The target is a DsbA family protein from Actinomycetota.

Target sequence: MTDLSLPAGPRDHVRGAADAAVTLVEYADVECPYCRRLAPVLQQVLTRRPRVRLVYRHFPLVREHPLAYSAALALEAAGQQGRFWELHDRVLSEPARLGRSGLAEHATQLGLNPAELLRPASEQHDGKVREDFQSGMDSGVQGTPGVFVNGLRLLRAPTLPQLLDAVDRAAAP

Starting nanobody binder, numbered sequentially along the chain: QVQLVESGGALVQPGGSLRLSCAASGFTVKYSIMRWYRQAPGKEREWVAGMASIGNLTSYEDSVKGRFTISRDDARNTVYLQMNSLKPEDTAVYYCNVATERDYWGQGTQVTVSS

Computed backbone of the complex, before any changes:
């Protein structure tokens, strides 16, 4: 029995090894400072453990973070053009550039059409963000970040040693 | 389309140095997780070094720590592996890798360390 109600699947944004032994699922909000601090830690895990993959799921805390939902929609639009992870890394590296003008600049630098990132939400993109959020709530996520290792919930804001230890235990037979 | 082209592999004596290059196109190296792997004859491909996109963090396999340095040139969209104090056990084909929605690999460059 896992804590994660929705297993990783084909609609997920995935980064890392295609044949990963360990799947990390992160419910996150790109405007959340805790998520911003965790992002480099997760990347170190991916760097140091090549057979790990990361799934990113939207969990925008719209009451606390007024730009979180529109940024999530922009990420979905970028993903449709193959640039999900590049935009993800940019917005987490540059938190002051989450508004419309900042996102337009990111799009231009990625060779994307800014209008595509900033257009009113398609039913598909809006639905994806809402489905991610609901699946996080169904899995007991109440705030960001929420991190699961092979479906088992970690305590919030894990350190690099804690994540490496959890990943190594999950990879063991 | 994503492409990675390694270069700089050569025959070198023990104790020597080489710098490998990985020219990238179709994505931005600065905002990507970049890794170097190697594969010696008869062995499985093994991770050597990696560079995170956020925080400019680097990491190394224990046997190369202190001898190898991963770096990048954002203007040239290129990743490097500086290899110093080379040993015969460093002999391998070296591969550049980017971790995105799937793994992309270069064709590899041969490094041979022998006296």

No experiment stands behind the structures or binding outcomes described here; all are computed predictions.

Is binding gained or reduced with G26->E/Y31->I? In the binder's CDR1, G26 grazes target R83, while Y31 rests against target E86, D89 and R90. Predicted binding is greatly reduced, and the starting design remains the current lead. No reliable binding pose emerges. Isoleucine may be a poor substitute for a broad aromatic ring over these charged side chains, but either mutation could be responsible.

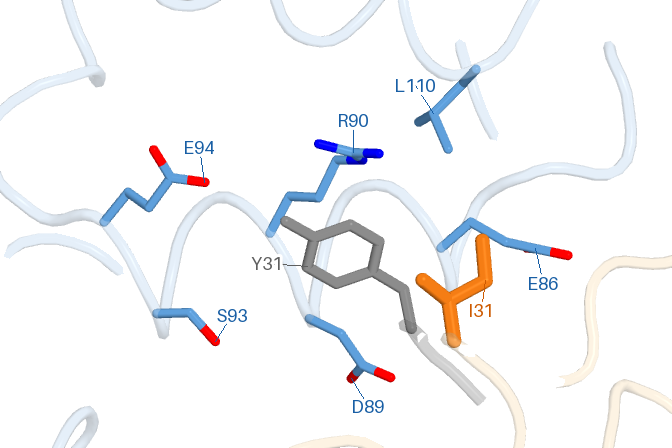
Y31->I near target E86, D89 and R90, with the old side chain in gray, the new one in orange and target residues in blue. Here and below, any dashes link polar atoms that lie close in one sampled model; the text follows the consensus of the predictions, so the two can differ.

After I54->L/E101->V, does binding go down? The binder's I54, in CDR2, lies against target P40, Q43, D89 and L92, with a backbone hydrogen bond to Q43; its E101, in CDR3, touches target W85. Yes, predicted binding drops steeply, so both mutations are discarded. The variant cannot be placed on the target with confidence, leaving the cause unclear.

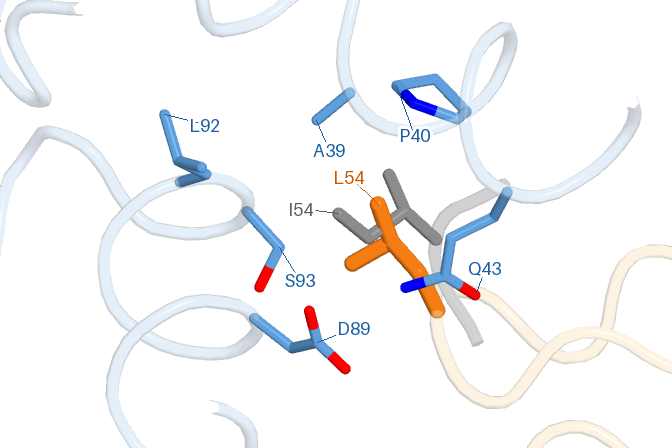
I54->L beside target P40, Q43, D89 and L92.

Say we put N56->G/T58->R into CDR2: gain, loss or no real change? Binder N56 has no stable contact, and T58 only brushes target Q44. A gain is predicted, and this variant becomes the current lead. G56 and R58 touch the target as little as their predecessors, and binder S53 loses its side-chain hydrogen bond to target Q43. The contacts do not explain the improvement, and neither mutation can be credited alone.

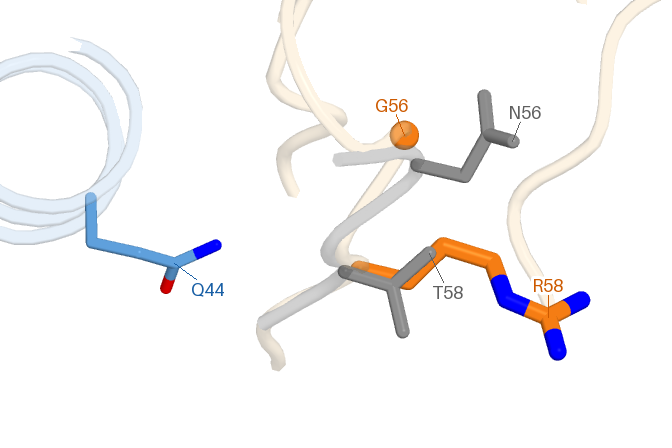
N56->G/T58->R with target Q44.

Is binding gained or reduced with I54->V? This CDR2 isoleucine contacts target P40, Q43, D89 and L92. Neither: predicted binding is about the same, and the lead keeps I54. Valine retains the backbone hydrogen bond to target Q43 and trades target L92 for A39, while binder S59 gains a hydrogen bond to target T47. A smaller branched hydrophobic residue appears to serve about equally well.

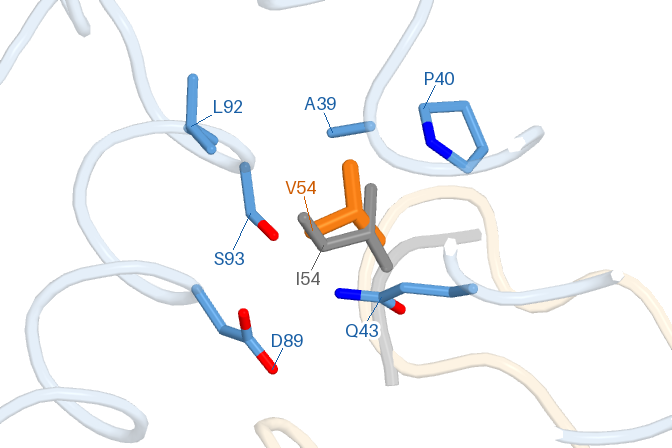
I54->V among target A39, P40, Q43, D89 and L92.

Does binding fall after F27->W/L57->P? The binder's F27, in CDR1, skims target R83 and E86, and its L57, in CDR2, leans on target Q44. Yes, it is predicted to fall a long way, and the lead stands. No dependable complex is modelled. Tryptophan might crowd CDR1, or proline might distort the CDR2 backbone, but their effects cannot be separated.

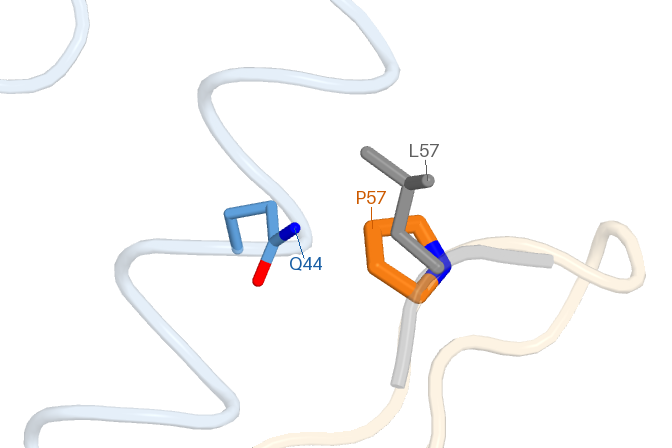
L57->P next to target Q44.

Suppose we introduce S32->Y: gain, loss or little change? This CDR1 serine makes only marginal contact with target R15 and D89. The prediction is a large loss, so S32 stays. The variant has no convincing pose. A residue with little contact does not necessarily have room to grow, and a tyrosine ring may not fit here.

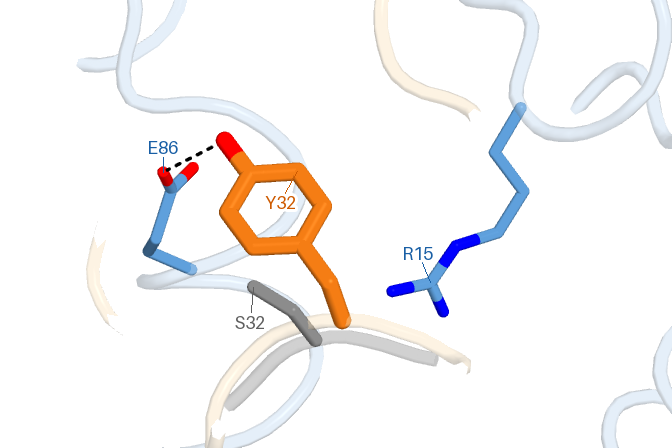
S32->Y with target R15 and E86.

Is binding strengthened or weakened by A52->P? In the current lead, this CDR2 alanine just reaches target Q43 and T47. It is predicted to strengthen, and P52 joins the lead. Proline sits more fully against target Q43, while binder Y31 exchanges its contact with target D89 for one with L110. The compact ring probably improves the fit against the target helix and may also steady the loop.

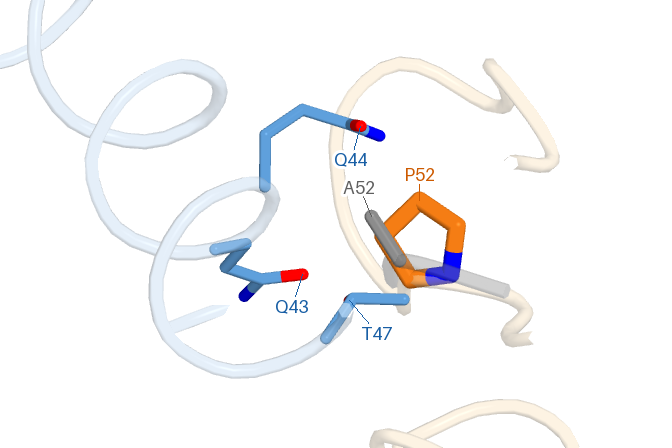
A52->P facing target Q43, Q44 and T47.

After G55->F, does binding go down? This CDR2 glycine hardly touches target P40. Yes, computed binding is far poorer, and the lead keeps G55. Phenylalanine contacts target A39, P40, Q43, D89 and S93, and binder Y31 gains a backbone hydrogen bond to target R15. However, binder I54 loses target P40 and Q43, including its hydrogen bond. The ring may crowd its neighbour or strain a turn suited to glycine, so added contact need not mean a better fit.

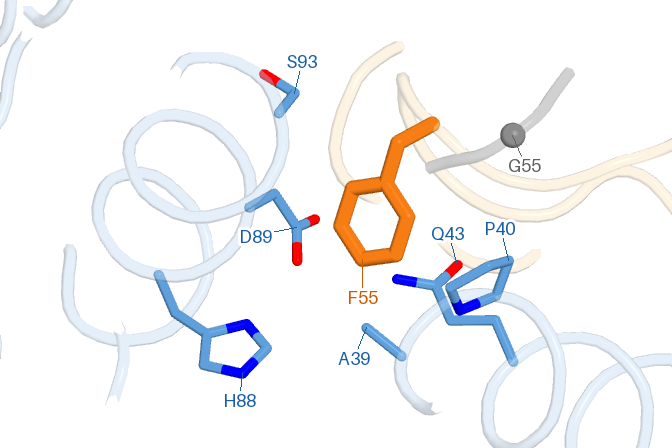
G55->F among target A39, P40, Q43, D89 and S93.

Say we make Y31->E/S59->I: does binding rise, fall or hold? Binder Y31 now lies against target E86, R90 and L110, and binder S59 against target R48. It falls sharply in the prediction, and neither mutation is kept. There is no trustworthy pose to inspect. Glutamate would remove the ring and bring negative charge near target E86. Together with the Y31->I variant, this suggests that the tyrosine matters, although each variant carries a second mutation.

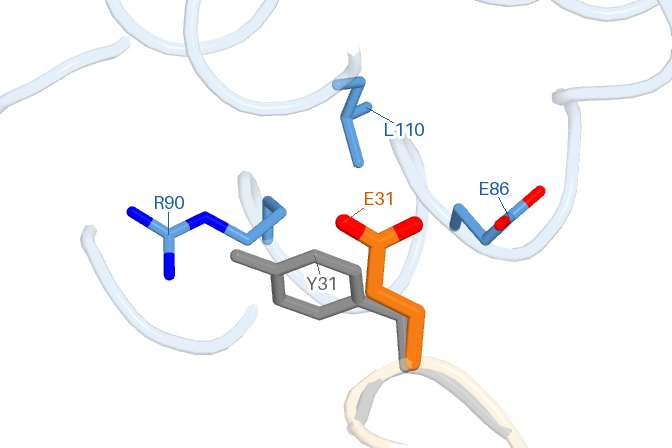
Y31->E overlaid on the current lead's pose, with target E86, R90 and L110.

Is binding gained or reduced with G50->N? This glycine at the start of CDR2 lightly touches target T47. Predicted binding is much reduced, so G50 stays. No clear binding arrangement emerges. There may be too little space between the binder and the target helix for an asparagine side chain.

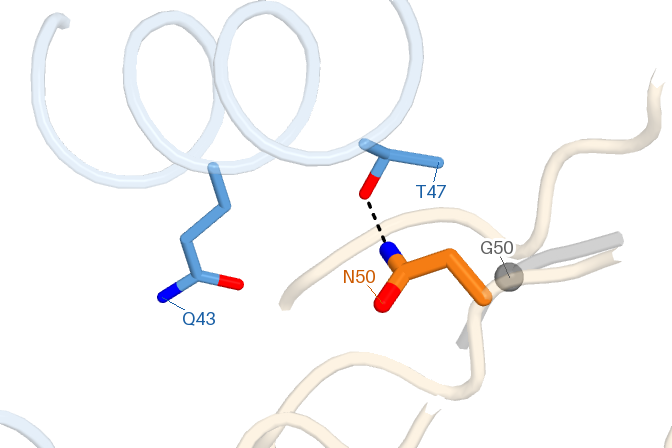
G50->N near target Q43 and T47.

Does binding drop after T100->R? In CDR3, T100 forms a backbone-to-backbone hydrogen bond with target G16. No, predicted binding rises instead, and R100 enters the current lead. The arginine only brushes target G16 and A17, but the binder shifts position. Its Y31 gains a backbone hydrogen bond to target R15, and its R35 bonds to the backbone of target T47. Binder I54 meets target R90 while giving up P40 and Q43. The benefit probably comes from this repositioning. Since G55->F costs I54 the same contacts, their loss alone is unlikely to explain that earlier result.

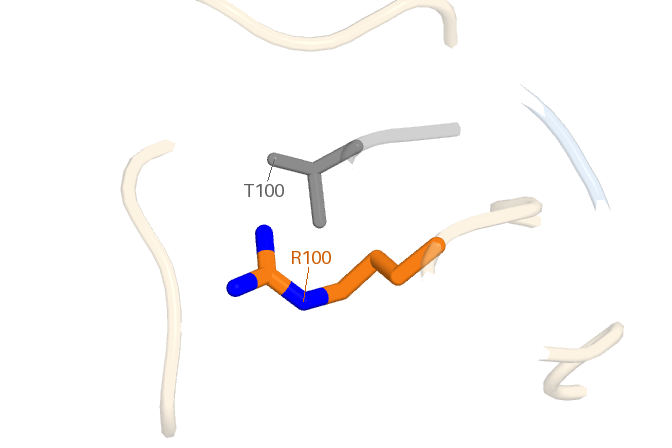
T100->R, with no target residue close enough to be drawn.

Suppose we build in R35->D: gain, loss or no real change? The binder's R35, in CDR1, hydrogen-bonds to the backbone of target L46 and T47 and rests against T47 and P50. A large loss is predicted, and the lead retains R35. The variant yields no reliable pose. Arginine can reach backbone carbonyl oxygens and donate hydrogen bonds to them, whereas the short, negative aspartate presumably does neither.

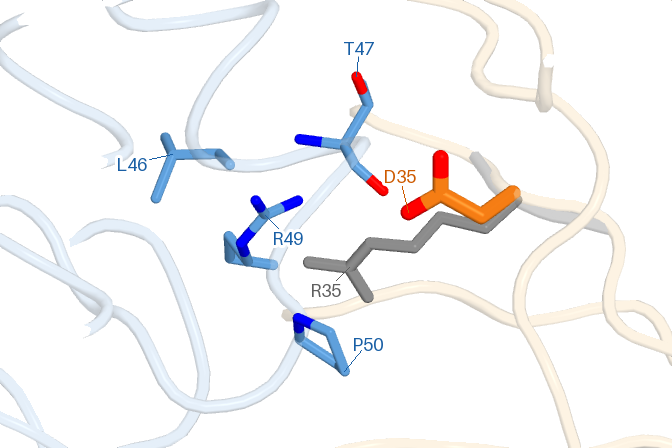
R35->D overlaid on the current lead's pose, with target L46, T47, R49 and P50.

Is binding raised or lowered by S53->P? This CDR2 serine hydrogen-bonds to target Q43 through its backbone and to target D89 through its side chain. Modelled binding is far lower, so S53 remains. Proline makes only faint contact with target R15, Q43 and D89. Binder L57 gains a backbone hydrogen bond to target Q44, but binder Y31 loses its bond to target R15 and its packing against R90, and binder I33 loses target Q43. Proline has neither a backbone NH nor a hydroxyl, which likely explains why both of the serine's bonds disappear.

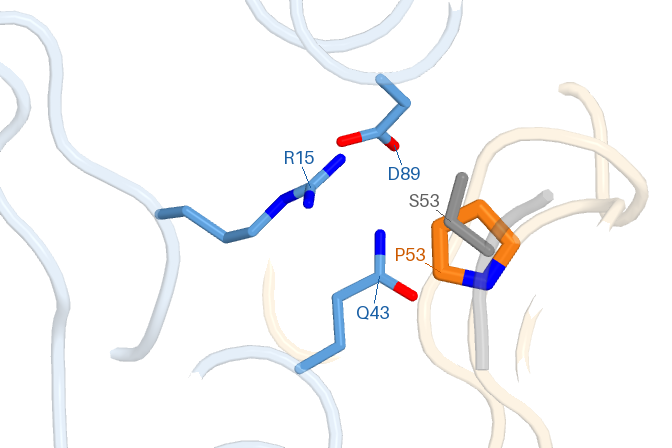
S53->P with target R15, Q43 and D89.

After I33->G, does binding go down? This CDR1 isoleucine nestles among target R15, Q43, L46 and T47. Yes, it is predicted to drop heavily, and the lead is unchanged. The complex cannot be modelled with confidence. Removing the side chain probably leaves a gap where nonpolar packing supported the interface.

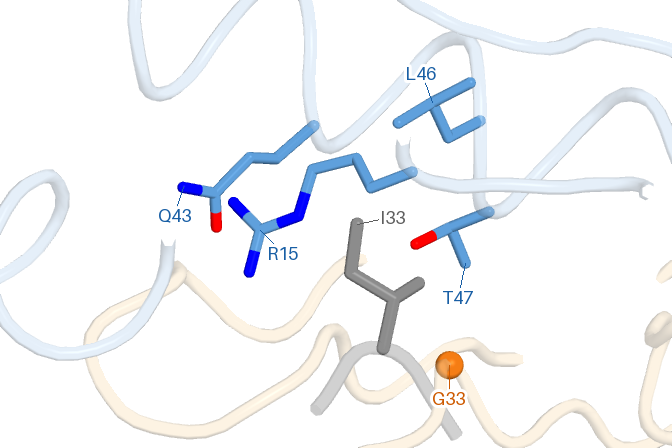
I33->G among target R15, Q43, L46 and T47.

Say we try P52->G: gain, loss or much the same? Binder P52 sits against target Q43. A loss is predicted, though a smaller one than with I33->G, and proline stays. Glycine only grazes target Q43 and T47. Binder S53 adds contacts with target Q43 and D89, and binder I54 swaps target R90 for A39. Backbone hydrogen bonds from binder Y31 to target R15 and from binder E101 to target A18 disappear. Proline's advantage over both alanine and glycine suggests that its packing, its rigidity or both are useful.

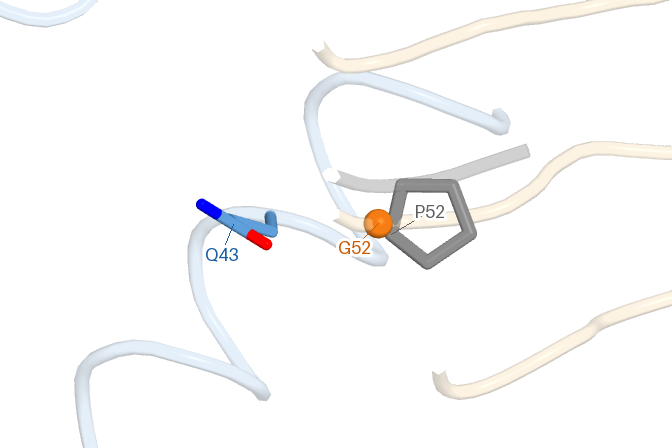
P52->G beside target Q43.

Is binding gained or reduced with I33->Q/G55->N? Binder I33 fits against target R15, Q43, L46 and T47, while binder G55 skims target P40 and S93. Predicted binding is greatly reduced, and neither mutation is carried forward. Q33 touches target Q43 and hydrogen-bonds to its backbone and to target T47, while N55 makes a backbone hydrogen bond to target S93. The pose shifts: binder R35 and S53 gain hydrogen bonds, but Y31 loses its bond to target R15 and its contact with target E86. The new polar bonds may not repay the loss of nonpolar packing or of glycine's flexibility, though the two effects are not isolated here.

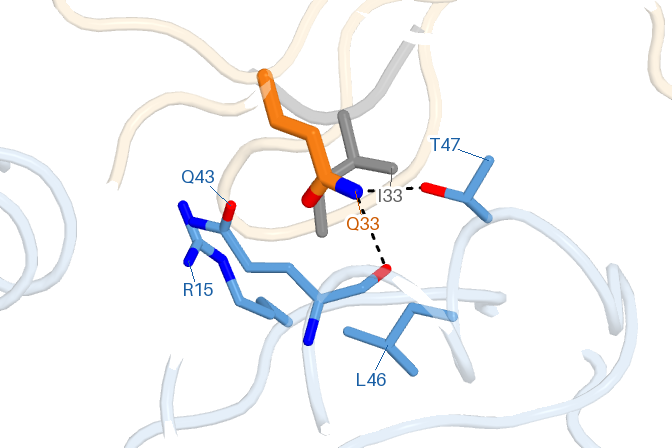
I33->Q with target R15, Q43, L46 and T47.

The best design overall carries A52->P/N56->G/T58->R/T100->R. It is predicted to bind far better than the starting nanobody, and its interface is modelled with confidence.

Final sequence: QVQLVESGGALVQPGGSLRLSCAASGFTVKYSIMRWYRQAPGKEREWVAGMPSIGGLRSYEDSVKGRFTISRDDARNTVYLQMNSLKPEDTAVYYCNVARERDYWGQGTQVTVSS

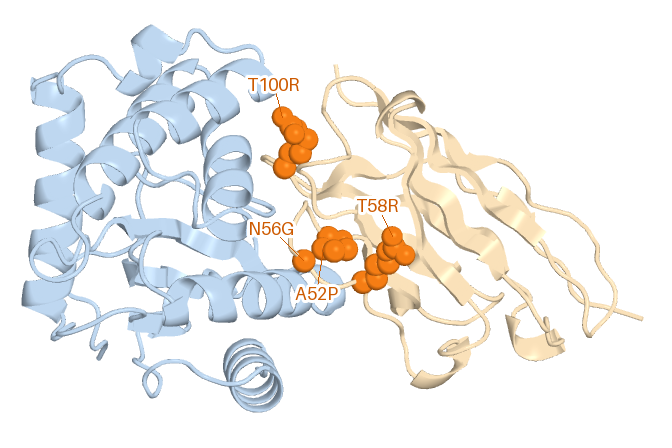
The whole final complex, with the target in pale blue, the binder in pale orange and the side chains that differ from the start as orange spheres.

The predictions favor a binder that fits closely along the target's Q43 to R48 helix and the loop at P50. On the binder, that means a branched nonpolar residue at 33, a long hydrogen-bond donor such as arginine at 35, and proline at 52. Serine at 53 links target Q43 and D89 through its backbone and hydroxyl. Binder S59 and the framework aromatics Y37 and W47 complete this surface, although none is tested alone.

Against the target's E86, D89 and R90, the predictions favor a branched hydrophobic residue at binder position 54, either isoleucine or valine, and probably tyrosine at 31. CDR3 meets the target's G16 to A18 loop through binder A99 and the backbone of E101. Binder R100 and the G56/R58 pair seem to help indirectly.

The changes they disfavor are larger side chains at binder S32, G50 and G55, glycine at 33 or 52, aspartate at 35, and proline at 53. Extra contacts or hydrogen bonds are not by themselves a sign of better predicted binding.